# Tuning a helical minibinder against ribosomal RNA small subunit methyltransferase J

Target, a bacterial ribosomal RNA small subunit methyltransferase J: MDYYKPDIAVFCEAEQRQSEAAELALSLGLPFTVTAGGYAMLLVLTPERLELRQSGPGAPGGIAVDFASGLLRFRRLYGGGRKQPLAKAIGLKHNLCPTILDATAGLGRDSFILAALGCTVQMIERSKIIAALLQDGLDRAKQNPAINTITGRMTLVAENSIMLPPLPQQPDVIYLDPMYPHRTKSALVKKEMRLLRAVVGDDTDAPSLLEWALSQQKERVVVKRPKGAPDIDGPPPTFVIKSKNSRFDVYK

Starting binder, 67 residues: DRREIRRLIRELRRLLRVLPILLRIAERIRRSPRHDEDKVRRLIEMIENIIEHIEEVLRKIARAARS

Predicted starting complex, target first:
């Protein structure tokens, strides 16, 4: 039996949240530490939110899911609306939002945009650590009237499985954004992906994930890829929609 | 030195605050008719790690008090 265990512990910065942090550590199978030292990474419960941080002097700010962030607000308001490549890839129609399964939700950013467009989105995230970050962001968004209608269309299922079972309800679209070691122009995205990769380990087997998705009853599978990535082994995409920084391989 | 001892006493206070929390979680799990044995094992390990950390801090305080 071979599986990845990151060097990470739960740390709590909020005196009133110590019991919550201990429960989190227990549920995730992680050590609970009272000091910031001794681990490569920390899952930190602050008074405001859950954060993933790299340890050490001069470490950059941590990662948190914040659906009210300026970046996501900008993307929602100025990202092209129903004409953006993501909307075209999922087959968004004027009067009809497809139901979406985001089987690799990560930090939920693409799922949030899809929900902002009106889609109902079910999310699966295999990493319990990343799922905890995502759930914390969803919980905080419930209290924010500016976005809680959007996040109310999003449902997270924290499944830690390489082989997903047959779905109880068949989505119109299965959306995949496999974590992929690839050349990227953005230094910010590269740093974030390094931290996330340190939590998850090696890449998900993208061909197996695509094969699983294609075996489900659905109208299409959409795979987000870096712009220059090679095709995933298996059948060729039915068509491709390109954007500035990425592409969407669509399988019908 | 005095700054080091103050730092160590603050660390000890944090450890001592966490230990009752873990013990309350342990009591809750013990009362459950069905419990995850891996979860129980991890909780015992967490408690043991806190106790070991307390011992380490006490040894450091003793060393600092000699100088």

The site combined a target helix carrying Q18, S19, A22, E23 and L26 with a loop stretch running from G29 to T35, with the target's E15 nearby. The binder presented two helices to it. All structures were computed, and so was every verdict on binding; nothing was measured. Each mutant was compared with the running best, initially the starting design.

## Around the target's A22 and L26

The first mutant, L22N with I50G, ranked far worse. Binder L22 had only grazed the target's A22, and I50 its F32 and V34. The mutant could not be placed reliably on the target, so its new contacts were unknown. Both swaps removed greasy side chains that may have helped hold the binder's helices together.

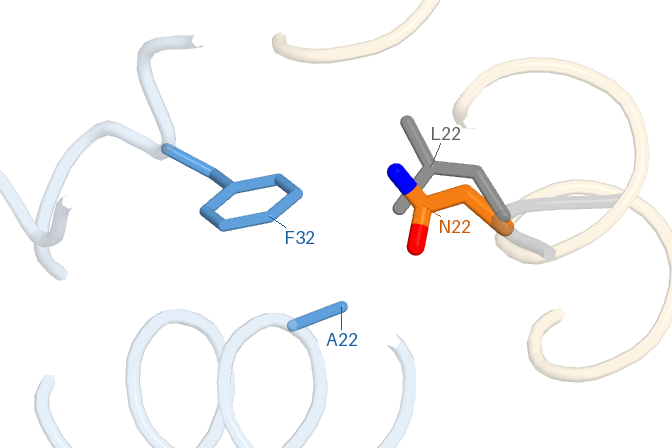
L22N overlaid on the earlier design's pose near target A22 and F32, with the old side chain in gray, the new one in orange and target residues in blue. Only one of the repeated predictions is pictured each time, with dashes for its possible hydrogen bonds; the description keeps to bonds found in a majority of the models.

Combining L15F, L22E and M46Q was predicted to weaken binding greatly, and left the pose uncertain. Binder L15 had rested on the target's V34, and M46 on its L26 and F32. Polar groups at 22 and 46 probably suited this nonpolar surface poorly, though no single swap could be blamed.

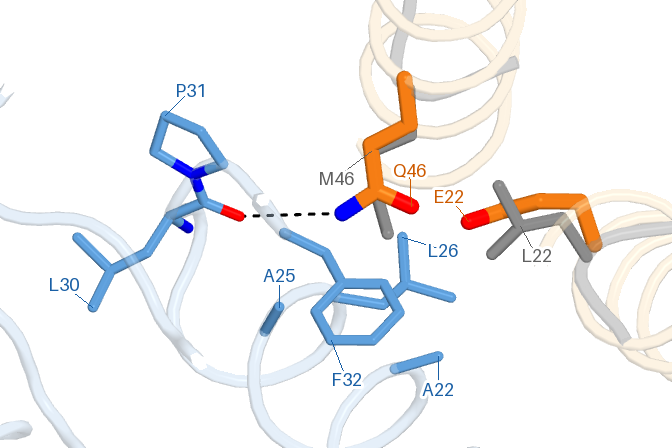
M46Q and L22E beside target A22, A25, L26, L30, P31 and F32.

L43F alone also ranked far worse. The leucine had made only slight contact with the target's L26, and no dependable pose emerged with phenylalanine. The ring may have been too bulky for this spot.

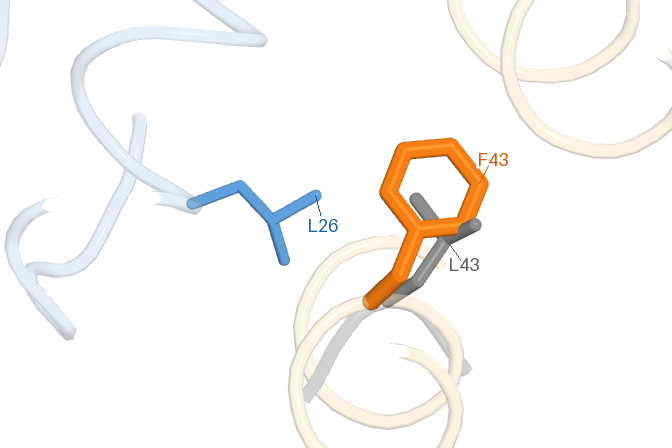
L43F next to target L26.

With I21H, predicted binding weakened. The isoleucine had lain against Q18 and S19 on the target helix. Histidine's arrangement was unresolved, but a flat, polar ring was plausibly a poor substitute for a branched hydrocarbon.

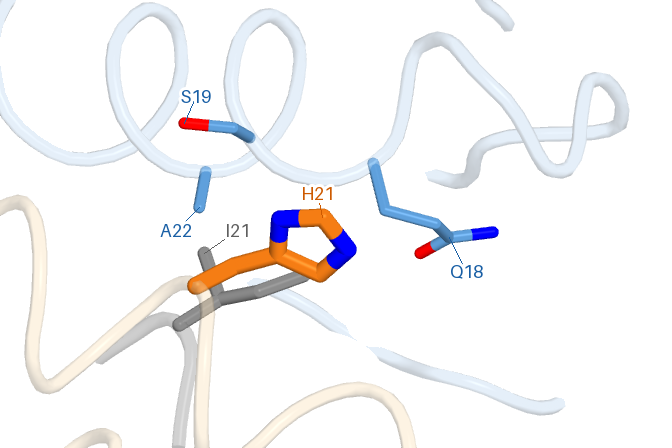
I21H with target Q18, S19 and A22.

K39R, L43H and M46E together ranked far worse, again without a trustworthy pose. All three original binder residues had been at or near the target's L26. Burying a glutamate there would be costly, although the other swaps could have contributed.

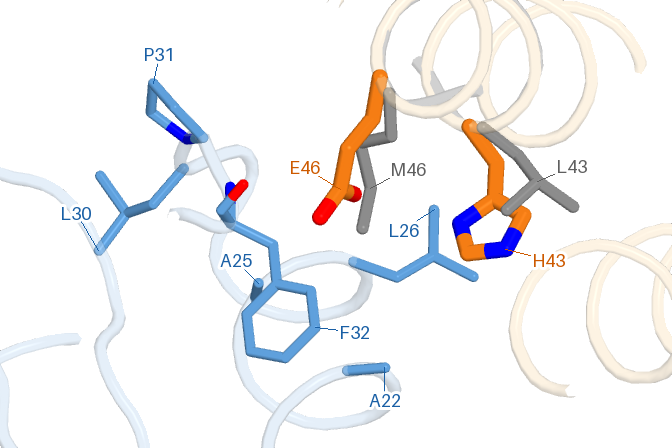
M46E and L43H overlaid on the earlier pose, near target A22, A25, L26, L30, P31 and F32.

## The target's V34 and its neighbours

A mutant carrying R14M, L43S and I50R ranked worse. Binder R14 had donated a hydrogen bond to the backbone of target V34, which a methionine side chain cannot do. Two peripheral hydrophobic residues also became polar, and the uncertain model could not separate these effects.

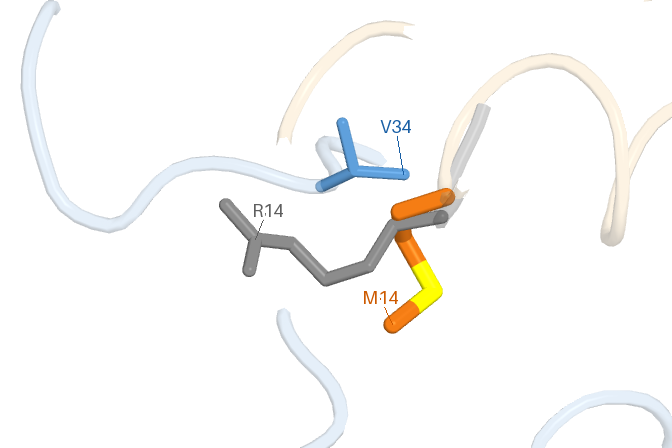
R14M beside target V34.

Predicted binding fell sharply with L15M, V18A and R28K. Binder V18 had covered the target's F32 and V34, L15 had met V34, and R28 had formed a salt bridge with target E23. No reliable placement was found. Lysine kept the charge and methionine the greasiness, making the small alanine a suspect, though an unproven one.

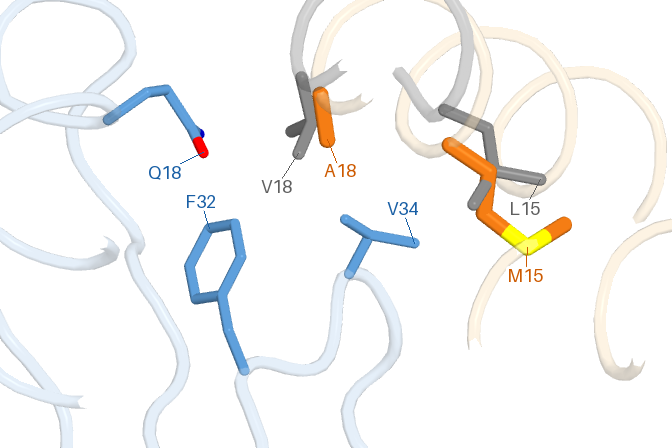
V18A and L15M with target Q18, F32 and V34.

The pair E11H and V18H ranked worse, with an unsettled pose. Binder E11 had leaned on the target's T35. As in the previous mutant, the valine over F32 and V34 was gone, consistent with that patch preferring a compact hydrophobic partner large enough to cover it.

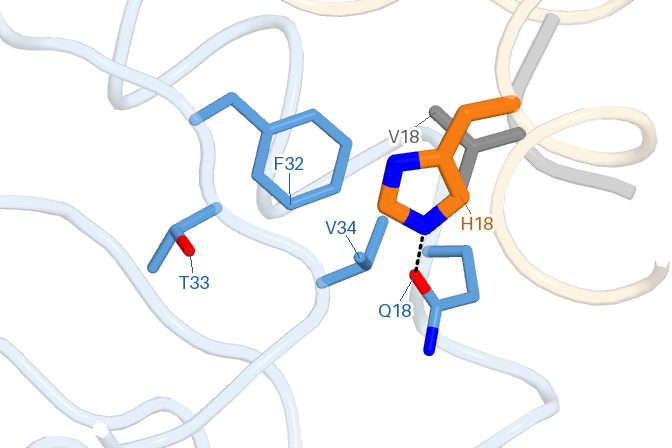
V18H among target Q18, F32, T33 and V34.

H53F was predicted to weaken binding a great deal. The histidine had just brushed the target's V34 and T35, and the mutant had no convincing docked position. Phenylalanine may have offered too little to the hydroxyls and backbone groups along this loop.

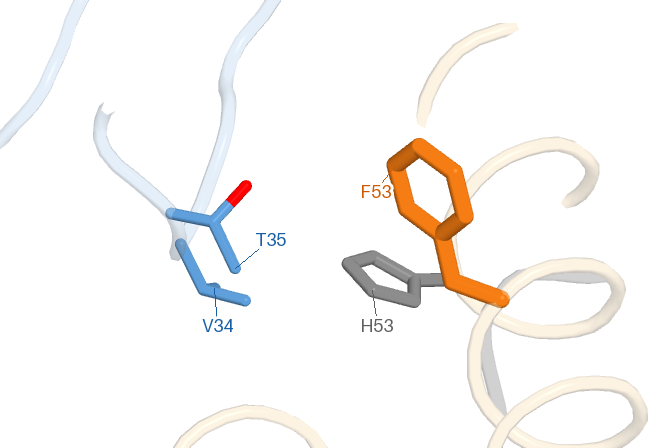
H53F overlaid on the earlier pose beside target V34 and T35.

## The central patch and the flanking glutamates

R28P, K39M and M46N ranked far worse as a set, and their contacts could not be established. The swaps removed the charge paired with target E23 and changed two residues lying against target L26. Proline also tends to disrupt helices, so several explanations were available.

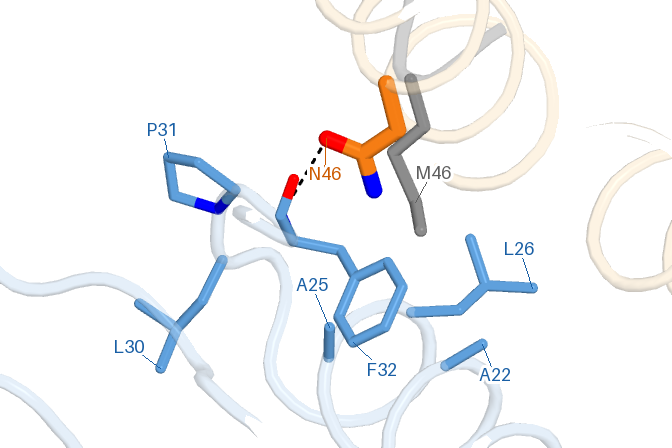
M46N near target A22, A25, L26, L30, P31 and F32.

On its own, M46R ranked far worse too. Methionine had fitted against the target's L26 and F32, whereas the arginine mutant lacked a credible pose. This swap isolated position 46 and, in line with the glutamine, glutamate and asparagine mutants, suggested that it needed a nonpolar side chain.

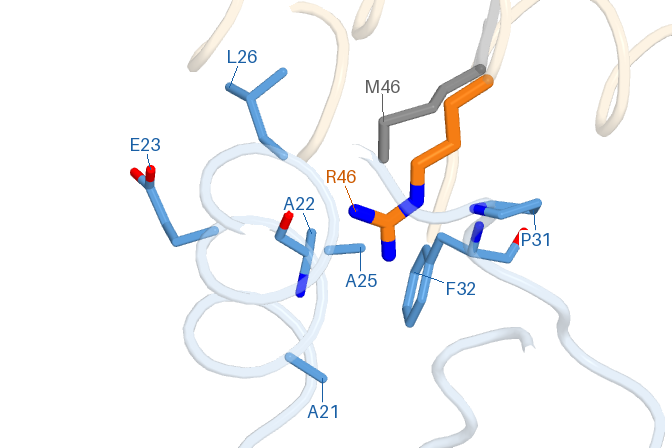
M46R overlaid on the earlier pose, with target A21, A22, E23, A25, L26, P31 and F32.

A large predicted loss of binding followed R17Y, L22V and R28M. Binder R17 and R28 had formed salt bridges with the target's E15 and E23, respectively, and neither replacement was charged. Losing both pairs was a plausible cause, but the pose was unclear and L22 had shrunk as well.

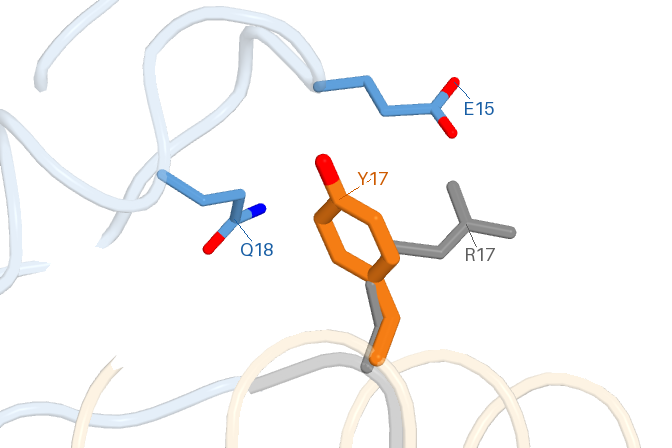
R17Y overlaid on the earlier pose near target E15 and Q18.

## The target's T33 to T35 edge and E15

H53E was predicted to strengthen binding and became the running best. Where histidine had hardly reached the loop, glutamate nestled against the target's T33 and T35, hydrogen-bonding to both and to the backbone of V34 and T35. Binder M46 also gained contact with target A22. A carboxylate can accept hydrogen bonds from hydroxyls and backbone amides, which probably explained why it fared so differently from phenylalanine.

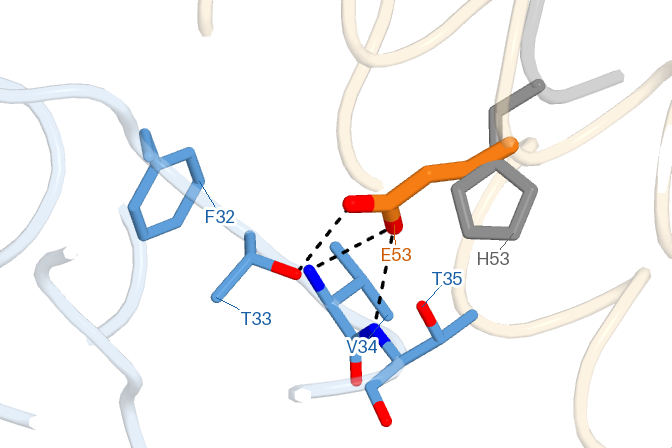
H53E with target F32, T33, V34 and T35.

Adding L15G and L43I ranked better still, and both were carried forward. Glycine kept only a faint contact with target V34, while isoleucine skimmed target L26 much as leucine had. Elsewhere, binder R14 reached target F11, V18 reached Q18, and I50 settled onto V34. M46 lost its A22 contact, and E53 its hydrogen bond to the T35 side chain. Removing the bulk at 15 may have let the binder reseat, but neither swap was tested alone.

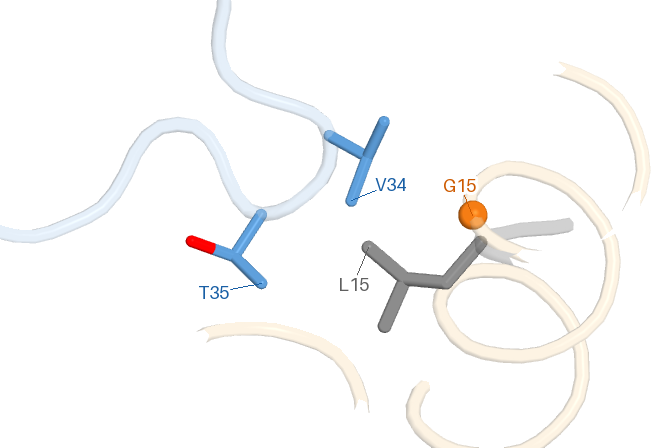
L15G beside target V34 and T35.

R14E ranked far worse than this new running best. Arginine had lain against the target's F11 and V34 and hydrogen-bonded to the V34 backbone. Glutamate traded those contacts for a hydrogen bond to target Q18, and binder E53 lost its bond to the T35 backbone. The shorter reach and a negative charge near target E15 could both have hurt.

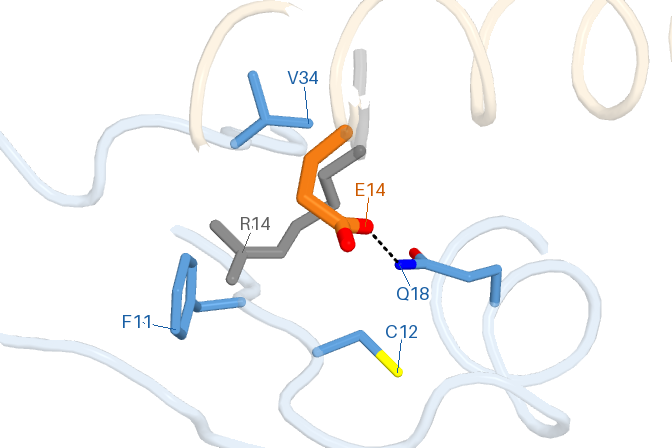
R14E with target F11, C12, Q18 and V34.

E11L left predicted binding essentially unchanged and was not kept. Leucine rested on the target's T35 as glutamate had, while binder R14 lost touch with target F11. The charge at position 11 apparently mattered little.

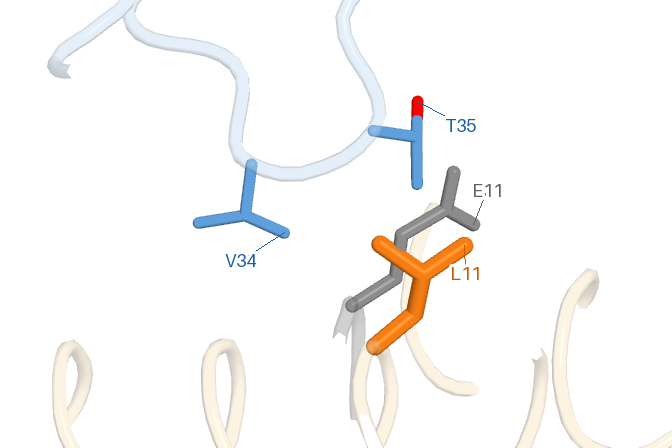
E11L next to target V34 and T35.

When E11L came with R13A and P20G, the mutant ranked better and became the running best. L11 now only brushed the target's V34 and T35, and binder positions 13 and 20 had no persistent target contact before or after. Binder R14 gained a salt bridge with target E15 while giving up F11 and the V34 backbone bond. I25 gained contact with target A22, and V18 lost Q18.

Since E11L alone had been neutral, the gain seemed to need at least one of the other swaps. Removing a proline from the first helix might have changed its shape, but the contacts did not settle the cause.

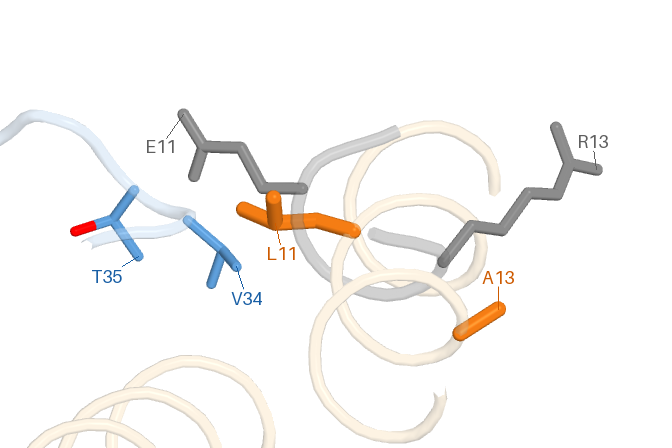
E11L and R13A with target V34 and T35.

## The interface as a whole

The best design carried E11L, R13A, L15G, P20G, L43I and H53E. It ranked far better than the start, and its predicted interface was confident.

Final binder: DRREIRRLIRLLARGLRVLGILLRIAERIRRSPRHDEDKVRRIIEMIENIIEEIEEVLRKIARAARS

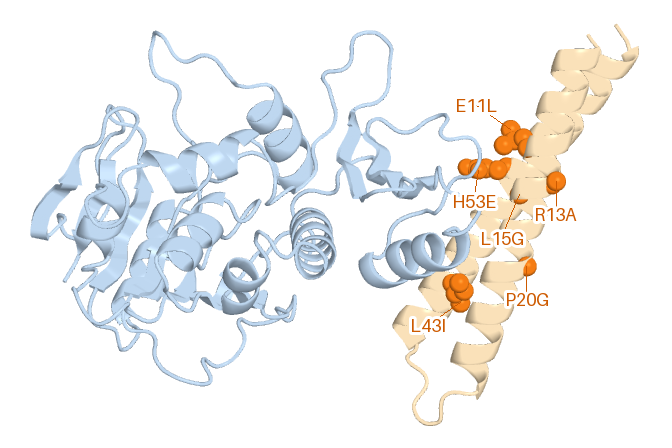
The final complex, with the target in pale blue, the binder in pale orange and side chains that differ from the start as orange spheres.

The predictions favored a hydrophobic centre: binder M46 against the target's A22, A25 and L26, V18 over F32 and V34, and I21 and I25 along the target helix. Positive charges flanked it, with binder R14 and R17 paired with target E15, and R28 with E23. Single swaps supported M46, I21 and R14, whereas V18, R17 and R28 were changed only in combinations.

Along the target's loop, the models favored hydrogen bonding, above all from a glutamate at binder position 53 to T33 and the backbone of V34 and T35. Binder N49 and R42 added bonds to the backbone of target F32 and L26, respectively, although R42 sat close to the like-charged target K128.

The predictions argued against polar or charged side chains at binder position 46, histidine at 21, phenylalanine at 43 or 53, and glutamate at 14. Positions 11 and 15 appeared more forgiving, with leucine and glycine there in the best design.